# Designing a minibinder against an archaeal dUTP diphosphatase

The binder covers a patch of strands, loops and short helices on an archaeal dUTP diphosphatase, where hydrophobic side chains and exposed backbone lie among charged residues. The binder has 69 residues and meets this surface with helices 1 and 2. Every structure and outcome here is computed, and none is measured.

Target sequence: MNVKVKMKLLDLALKIPSFAYPGDVALDLYSRITTEIKSREIKGIPTGIAIELPMGYEAQIRPRSGLAIKHGISLVNSPGTIDTDYRGEIVAIVVNLGKEIFFINKGDRICQMAVRKVPIVELEFVSELSKTSRGEKGFGSSGK

Starting binder: GDEADAAEAAQIRELADLLFEVLVEKGSLELLDGAIRQLEWAAEDAESPPVIRVLEEQIAKYEEYRDSQ

The two are predicted to dock like this:
Amino acid sequence: MNVKVKMKLLDLALKIPSFAYPGDVALDLYSRITTEIKSREIKGIPTGIAIELPMGYEAQIRPRSGLAIKHGISLVNSPGTIDTDYRGEIVAIVVNLGKEIFFINKGDRICQMAVRKVPIVELEFVSELSKTSRGEKGFGSSGK
Amino acid sequence: GDEADAAEAAQIRELADLLFEVLVEKGSLELLDGAIRQLEWAAEDAESPPVIRVLEEQIAKYEEYRDSQ
Repeated sequence: MNVKVKMKLLDLALKIPSFAYPGDVALDLYSRITTEIKSREIKGIPTGIAIELPMGYEAQIRPRSGLAIKHGISLVNSPGTIDTDYRGEIVAIVVNLGKEIFFINKGDRICQMAVRKVPIVELEFVSELSKTSRGEKGFGSSGK
Repeated sequence: GDEADAAEAAQIRELADLLFEVLVEKGSLELLDGAIRQLEWAAEDAESPPVIRVLEEQIAKYEEYRDSQ
């Protein structure tokens, strides 16, 4: 069963993201800008796309594994997922943990996007919760 | 694990410690939450026990700091 995700292209000079192999759940996203990230610097890198997800799905923005290992590059996107109501440009929040300047050219692969099904949660409000064999702290029943 | 797994785990610990330092210096709990999410996904994907252990230790460290703020 295929999931249709609408994608708006904000920069027509970039390659259109695509899946490399049949059955892939993640696709590479490209940097819209040429820039550099100094050691210990955090920078937002626009990807030139925005998406619309169907209900019951999220998109996760993840690092490309080779980039993180090779150059000490990490992502700190928050939220790390794209909601069904977010329509803005997807931005990779990148931190350079290496000692050398990390150079980015427009069109470089900078992150991956994976679309995942998530449960649709229905809340039921109750006056009591079921008890366990050990009711730690007994009262309040919020043992978070 | 073998020596390669231990070396990978040590590298991950070093990078996660540095990331933690950077994020604390920035003072952004939002970015810290993003980092925790990324570490959680990495731990879900990892297969090497020492790598998994390091990722879980780092998640706990980040969460403890966040919760104390």

Each step changes the parent, the best binder so far.

## Step 1: phenylalanine in place of Lys26

Does an aromatic ring suit this helix 1 position?

Result: The change is predicted to be harmless. The ring rests on target Ile42, as lysine does. Binder Leu31 picks up target Val76 and Ile93 without evident benefit, and the parent stays.

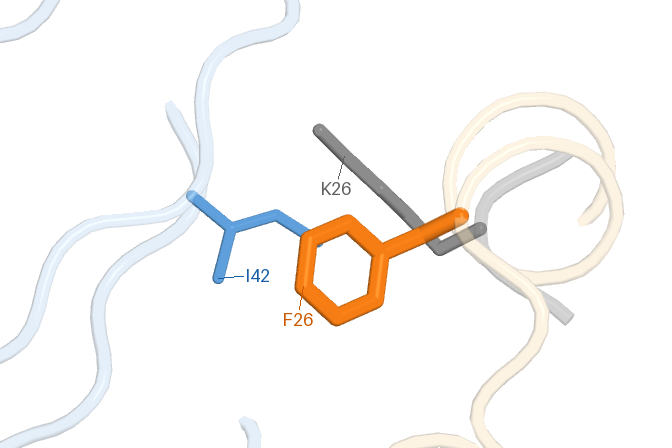
Phenylalanine in place of Lys26 near target Ile42, with the old side chain gray, the new orange and the target blue. Each close-up shows one of several predicted models, with close polar atoms joined by dashes; the text follows the consensus of the predictions, so the two can differ.

## Step 2: glutamine in place of Leu15

What happens when this helix 1 residue turns polar?

Result: The prediction comes out about level, so leucine stays. Packing against target Leu97 gives way to a hydrogen bond with the backbone of target Ala68, perhaps an even trade.

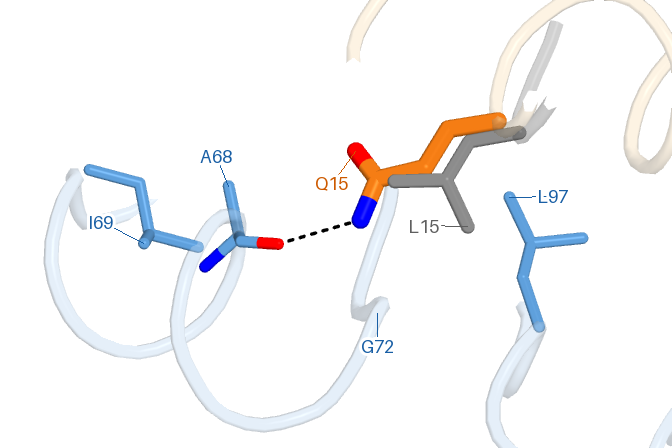
Glutamine in place of Leu15, with target Ala68 and Leu97.

## Step 3: isoleucine in place of Ala35

How does a branched side chain fare here in helix 2?

Result: It is predicted to impair binding. Alanine grazes target Val76, while isoleucine finds no lasting contact. Binder Leu23 loses target Val76 and binder Glu30 its hydrogen bond to target Ser78, suggesting that the bulk shifts the helices.

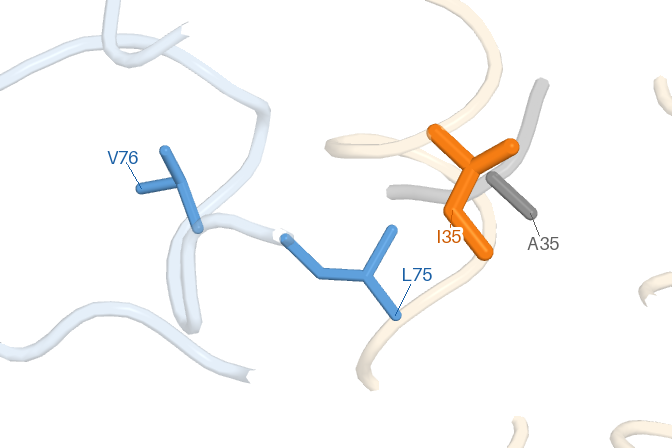
Isoleucine in place of Ala35, with target Leu75 and Val76.

## Step 4: isoleucine in place of Leu23, tyrosine in place of Glu30, asparagine in place of Gly34

What follows from changes across both helices?

Result: The variant comes out behind in the prediction. Asn34 hydrogen-bonds to the backbone of target Val76, but Ile23 loses that residue, and Tyr30 only packs against target Ser78, where glutamate makes a hydrogen bond. No single change can be blamed.

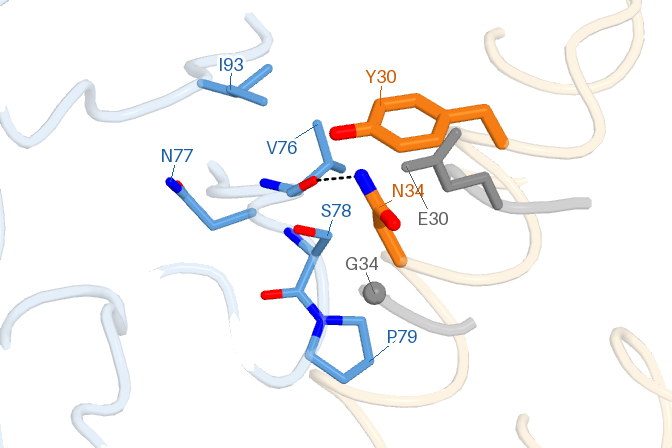
Asparagine in place of Gly34 and tyrosine in place of Glu30, with target Val76, Asn77 and Ser78.

## Step 5: asparagine in place of Gln38

Does the length of this helix 2 amide matter?

Result: Shortening it is predicted to be harmful. Glutamine hydrogen-bonds to the backbone of target Ile61; asparagine, probably lacking the reach, bonds to that of target Leu75 instead. The salt bridge from binder Asp45 to target Arg62 also goes.

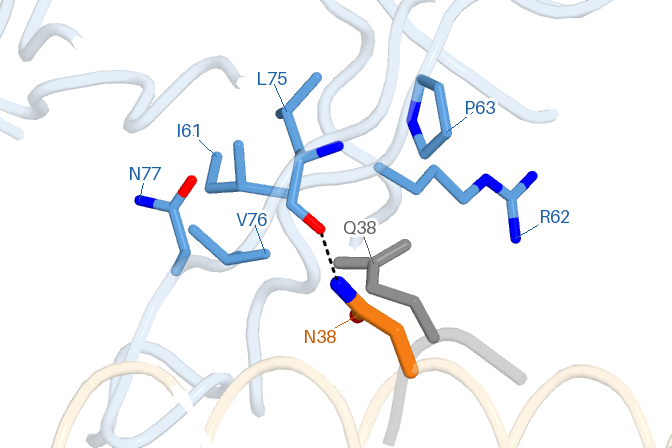
Asparagine in place of Gln38, with target Ile61, Arg62 and Leu75.

## Step 6: leucine in place of Lys26

How does an aliphatic residue compare here?

Result: Leucine falls behind in the prediction. It still meets target Ile42, but binder Glu21 and Glu25 lose their salt bridges to target Arg40. Losing lysine's charge is an unlikely explanation, since phenylalanine is tolerated.

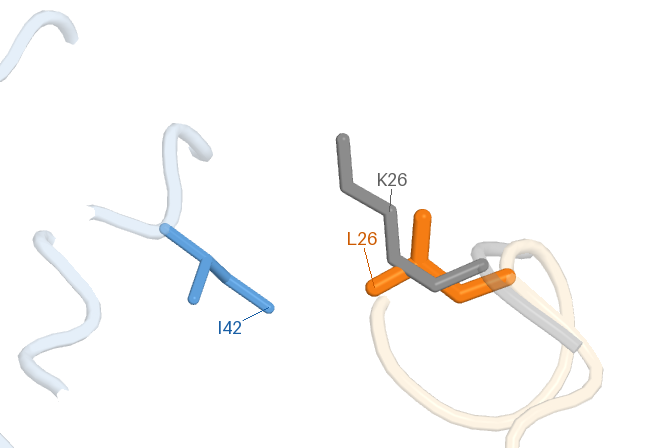
Leucine in place of Lys26, with target Ile42.

## Step 7: isoleucine in place of Val22

What does one more carbon do in helix 1?

Result: It is predicted to improve binding, and this design becomes the parent. Both side chains lie against target Arg40 and Ile42. With no new partner to explain the gain, isoleucine may simply fill the space better.

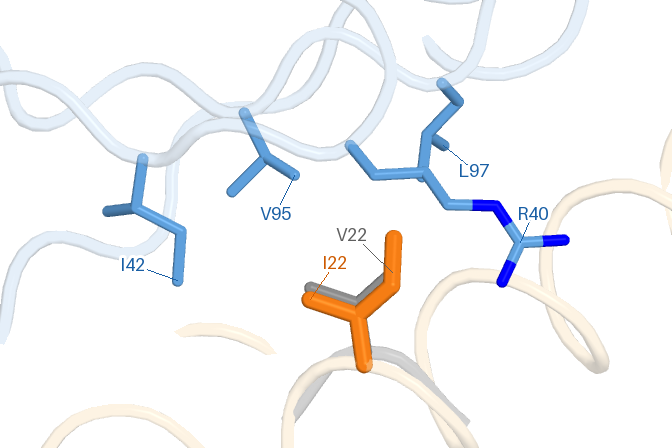
Isoleucine in place of Val22, with target Arg40 and Ile42.

## Step 8: tyrosine in place of Glu8, serine in place of Arg37, valine in place of Ala42

What is the effect of removing two charges and enlarging an alanine?

Result: The combination is predicted to be harmful. In helix 1, Tyr8 touches target Lys70 but cannot keep glutamate's salt bridge. In helix 2, Ser37 and Val42 offer little contact, and Asp45 parts from target Arg62. The lost charge pairs may both contribute.

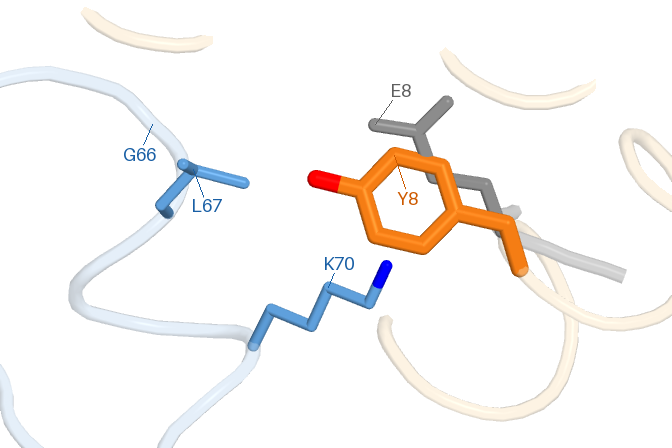
Tyrosine in place of Glu8, with target Lys70.

## Step 9: arginine in place of Leu18, valine in place of Ile22, methionine in place of Gln38

How does restoring valine work alongside two other changes?

Result: The set is predicted to impair binding. Arg18, in helix 1, hydrogen-bonds to the backbone of target Leu97 but brings positive charge near target Arg40. Met38 packs against target Pro63 and Leu75, giving up the bond to target Ile61. Val22 undoes the earlier gain, so all three are suspects.

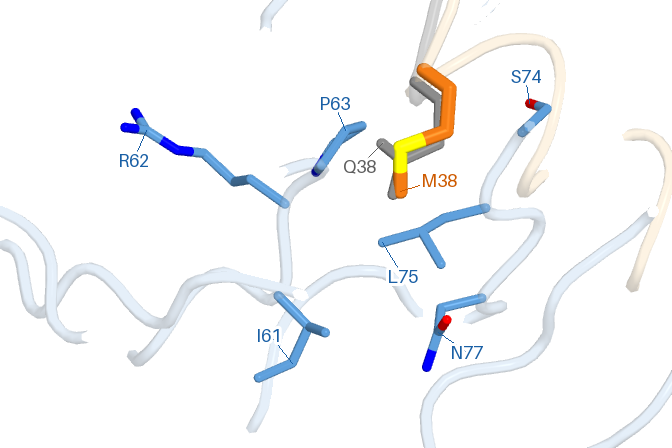
Methionine in place of Gln38, with target Ile61, Pro63 and Leu75.

## Step 10: alanine in place of Gly34

What does a single methyl group do here in helix 2?

Result: It leaves the design behind in the prediction. Alanine presses on target Val76 and Asn77, which glycine only brushes, while binder Trp41 loses target Gly80 and Thr81. As with asparagine, a side chain here may push the helix off its seat.

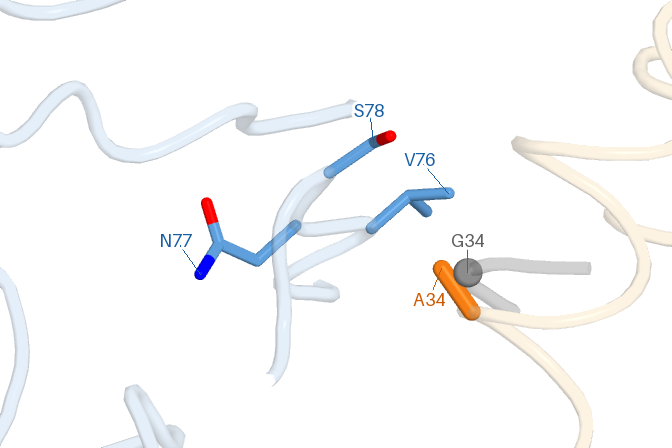
Alanine in place of Gly34, with target Val76, Asn77 and Ser78.

## Step 11: isoleucine in place of Leu18, lysine in place of Arg37, tyrosine in place of Trp41

What do three conservative changes add up to?

Result: Together they come out ahead in the prediction, and all pass into the new parent. Ile18 loosens contact with target Leu97, while Lys37 gains target Pro79. In helix 2, Tyr41 keeps target Gln60 and Arg62 but releases Gly80 and Thr81. Binder Gln38 adds a hydrogen bond to the backbone of target Asn77. That bond may help, though no change can claim the credit alone.

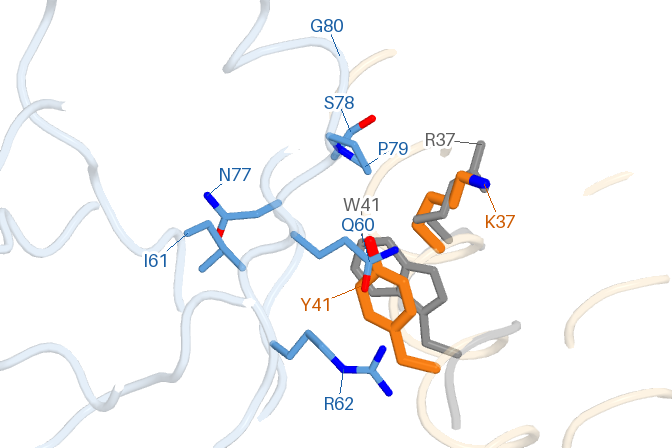
Tyrosine in place of Trp41 and lysine in place of Arg37, with target Gln60, Arg62 and Pro79.

## Step 12: valine in place of Ile12, glutamine in place of Lys37, phenylalanine in place of Tyr41

How does the binder respond to shedding a carbon, a charge and a hydroxyl?

Result: The variant is predicted to impair binding. In helix 1, Val12 draws back from target Ile69 and Lys70. Gln37 and Phe41 both reach target Gly80, but binder Gln38 loses its bond to target Asn77, possibly the greater cost.

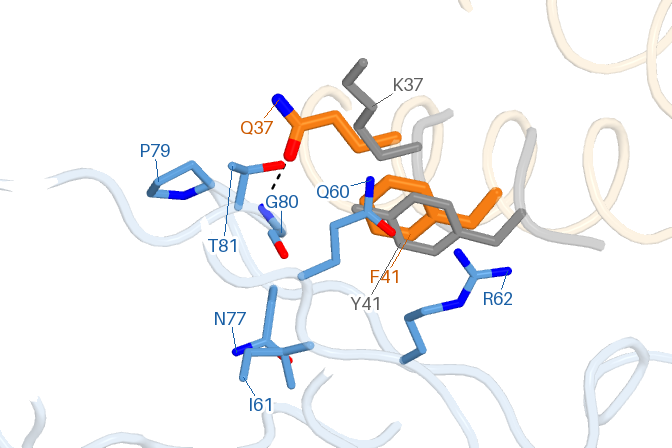
Phenylalanine in place of Tyr41 and glutamine in place of Lys37, with target Arg62, Pro79 and Gly80.

## Step 13: lysine in place of Ile18, histidine in place of Lys26, methionine in place of Ala42

What comes of this mix of charge and size changes?

Result: It comes out far behind in the prediction. Lys18 hydrogen-bonds to the backbone of target Leu97, and His26 keeps target Ile42. Met42 reaches target Leu67 and Ile69, while binder Ile12 loses the latter. Crowding is plausible but not isolated.

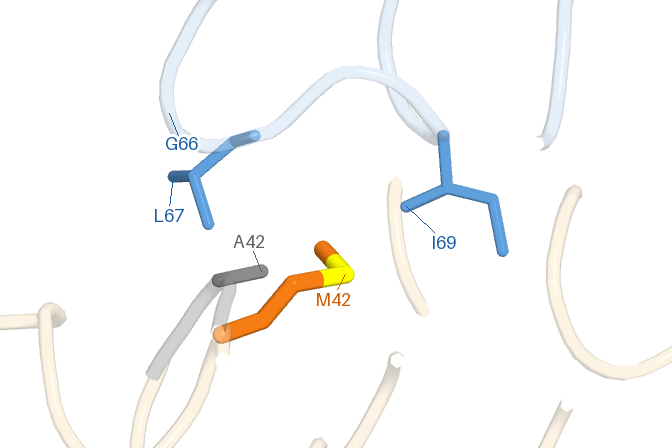
Methionine in place of Ala42, with target Gly66, Leu67 and Ile69.

## Step 14: phenylalanine in place of Leu31

Does a ring suit this helix 2 position?

Result: It is predicted to be harmful. Leucine touches target Ile93, and phenylalanine adds target Ile42 and Val76. Yet binder Gln38 loses target Asn77, so the wider packing may come at the price of helix placement.

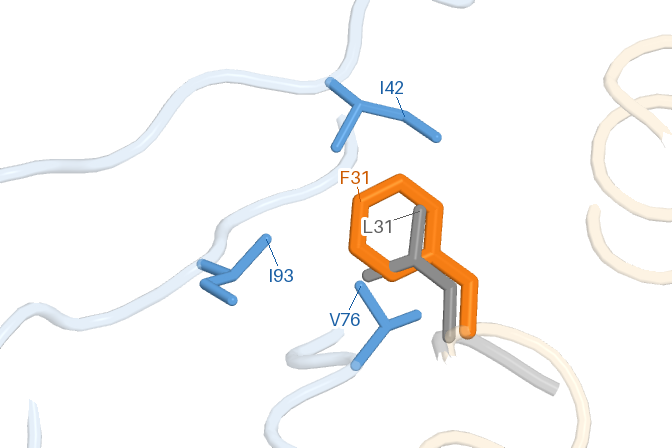
Phenylalanine in place of Leu31, with target Ile42, Val76 and Ile93.

## Step 15: isoleucine in place of Gly34, valine in place of Leu39, glutamine in place of Tyr41

What does reshaping helix 2 do?

Result: It is predicted to impair binding greatly. Ile34 pushes against target Val76, Asn77 and Ser78, while Val39 and Gln41 hold no lasting contact. Bulk at 34 and the missing ring at 41 could both matter.

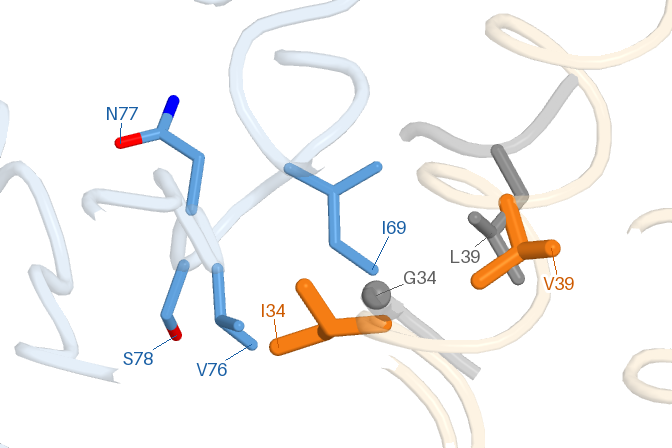
Isoleucine in place of Gly34 and valine in place of Leu39, with target Ile69, Val76 and Asn77.

## Step 16: valine in place of Ile12

What does this change do alone?

Result: It is predicted to be harmless, despite lighter contact with target Ile69 and Lys70. The parent stays, and the loss in step 12 probably involves position 37 or 41.

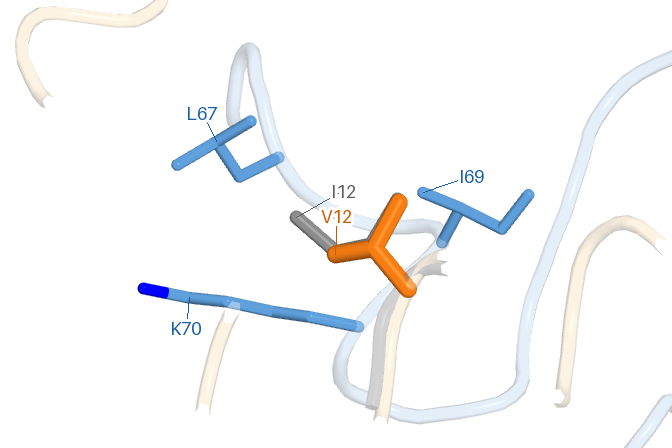
Valine in place of Ile12, with target Ile69 and Lys70.

## Step 17: isoleucine in place of Tyr41

How does a branched chain compare with the ring?

Result: Isoleucine comes out behind in the prediction. It keeps target Arg62 but not Gln60, and binder Gln38 again loses target Asn77. A flat ring probably spans this surface better.

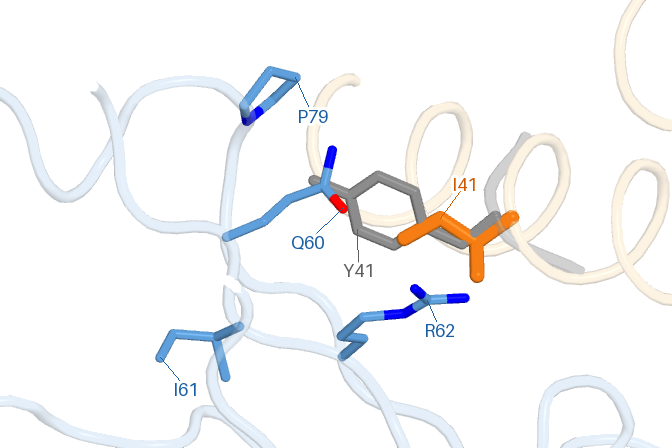
Isoleucine in place of Tyr41, with target Gln60 and Arg62.

## The final design

The best design is that of step 11, carrying Ile18, Ile22, Lys37 and Tyr41. It comes out far ahead of the start, with a confidently predicted interface.

Final binder: GDEADAAEAAQIRELADILFEILVEKGSLELLDGAIKQLEYAAEDAESPPVIRVLEEQIAKYEEYRDSQ

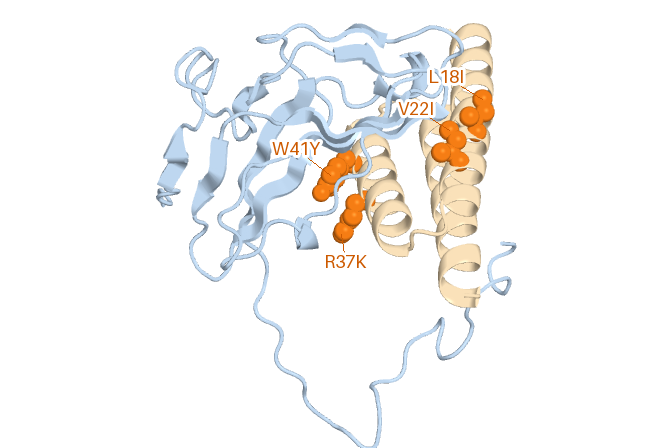
The final complex, with the target pale blue, the binder pale orange and side chains differing from the start as orange spheres.

## What this target wants

On helix 1, the predictions favor isoleucine at 22 against target Arg40 and Ile42, with Leu15 and Leu19 covering target Leu97. Positions 12, 15 and 26 tolerate some variation. On helix 2, they favor Gln38 for its reach to the target backbone at Ile61 and Asn77, and an aromatic residue at 41 over target Gln60 and Arg62, best as tyrosine alongside Lys37 and Ile18. Acidic residues meet the target's positive charges: Glu8 pairs with Lys70, Glu21 with Arg40, and Glu44 and Asp45 with Arg62.

The predictions disfavor added bulk at binder positions 31, 34 and 35, a shorter amide at 38 and leucine at 26. Positive charge at 18 and larger residues at 42 also look unfavorable, though they appear only in combinations. Extra contacts do not reliably help, especially when existing hydrogen bonds or salt bridges are lost.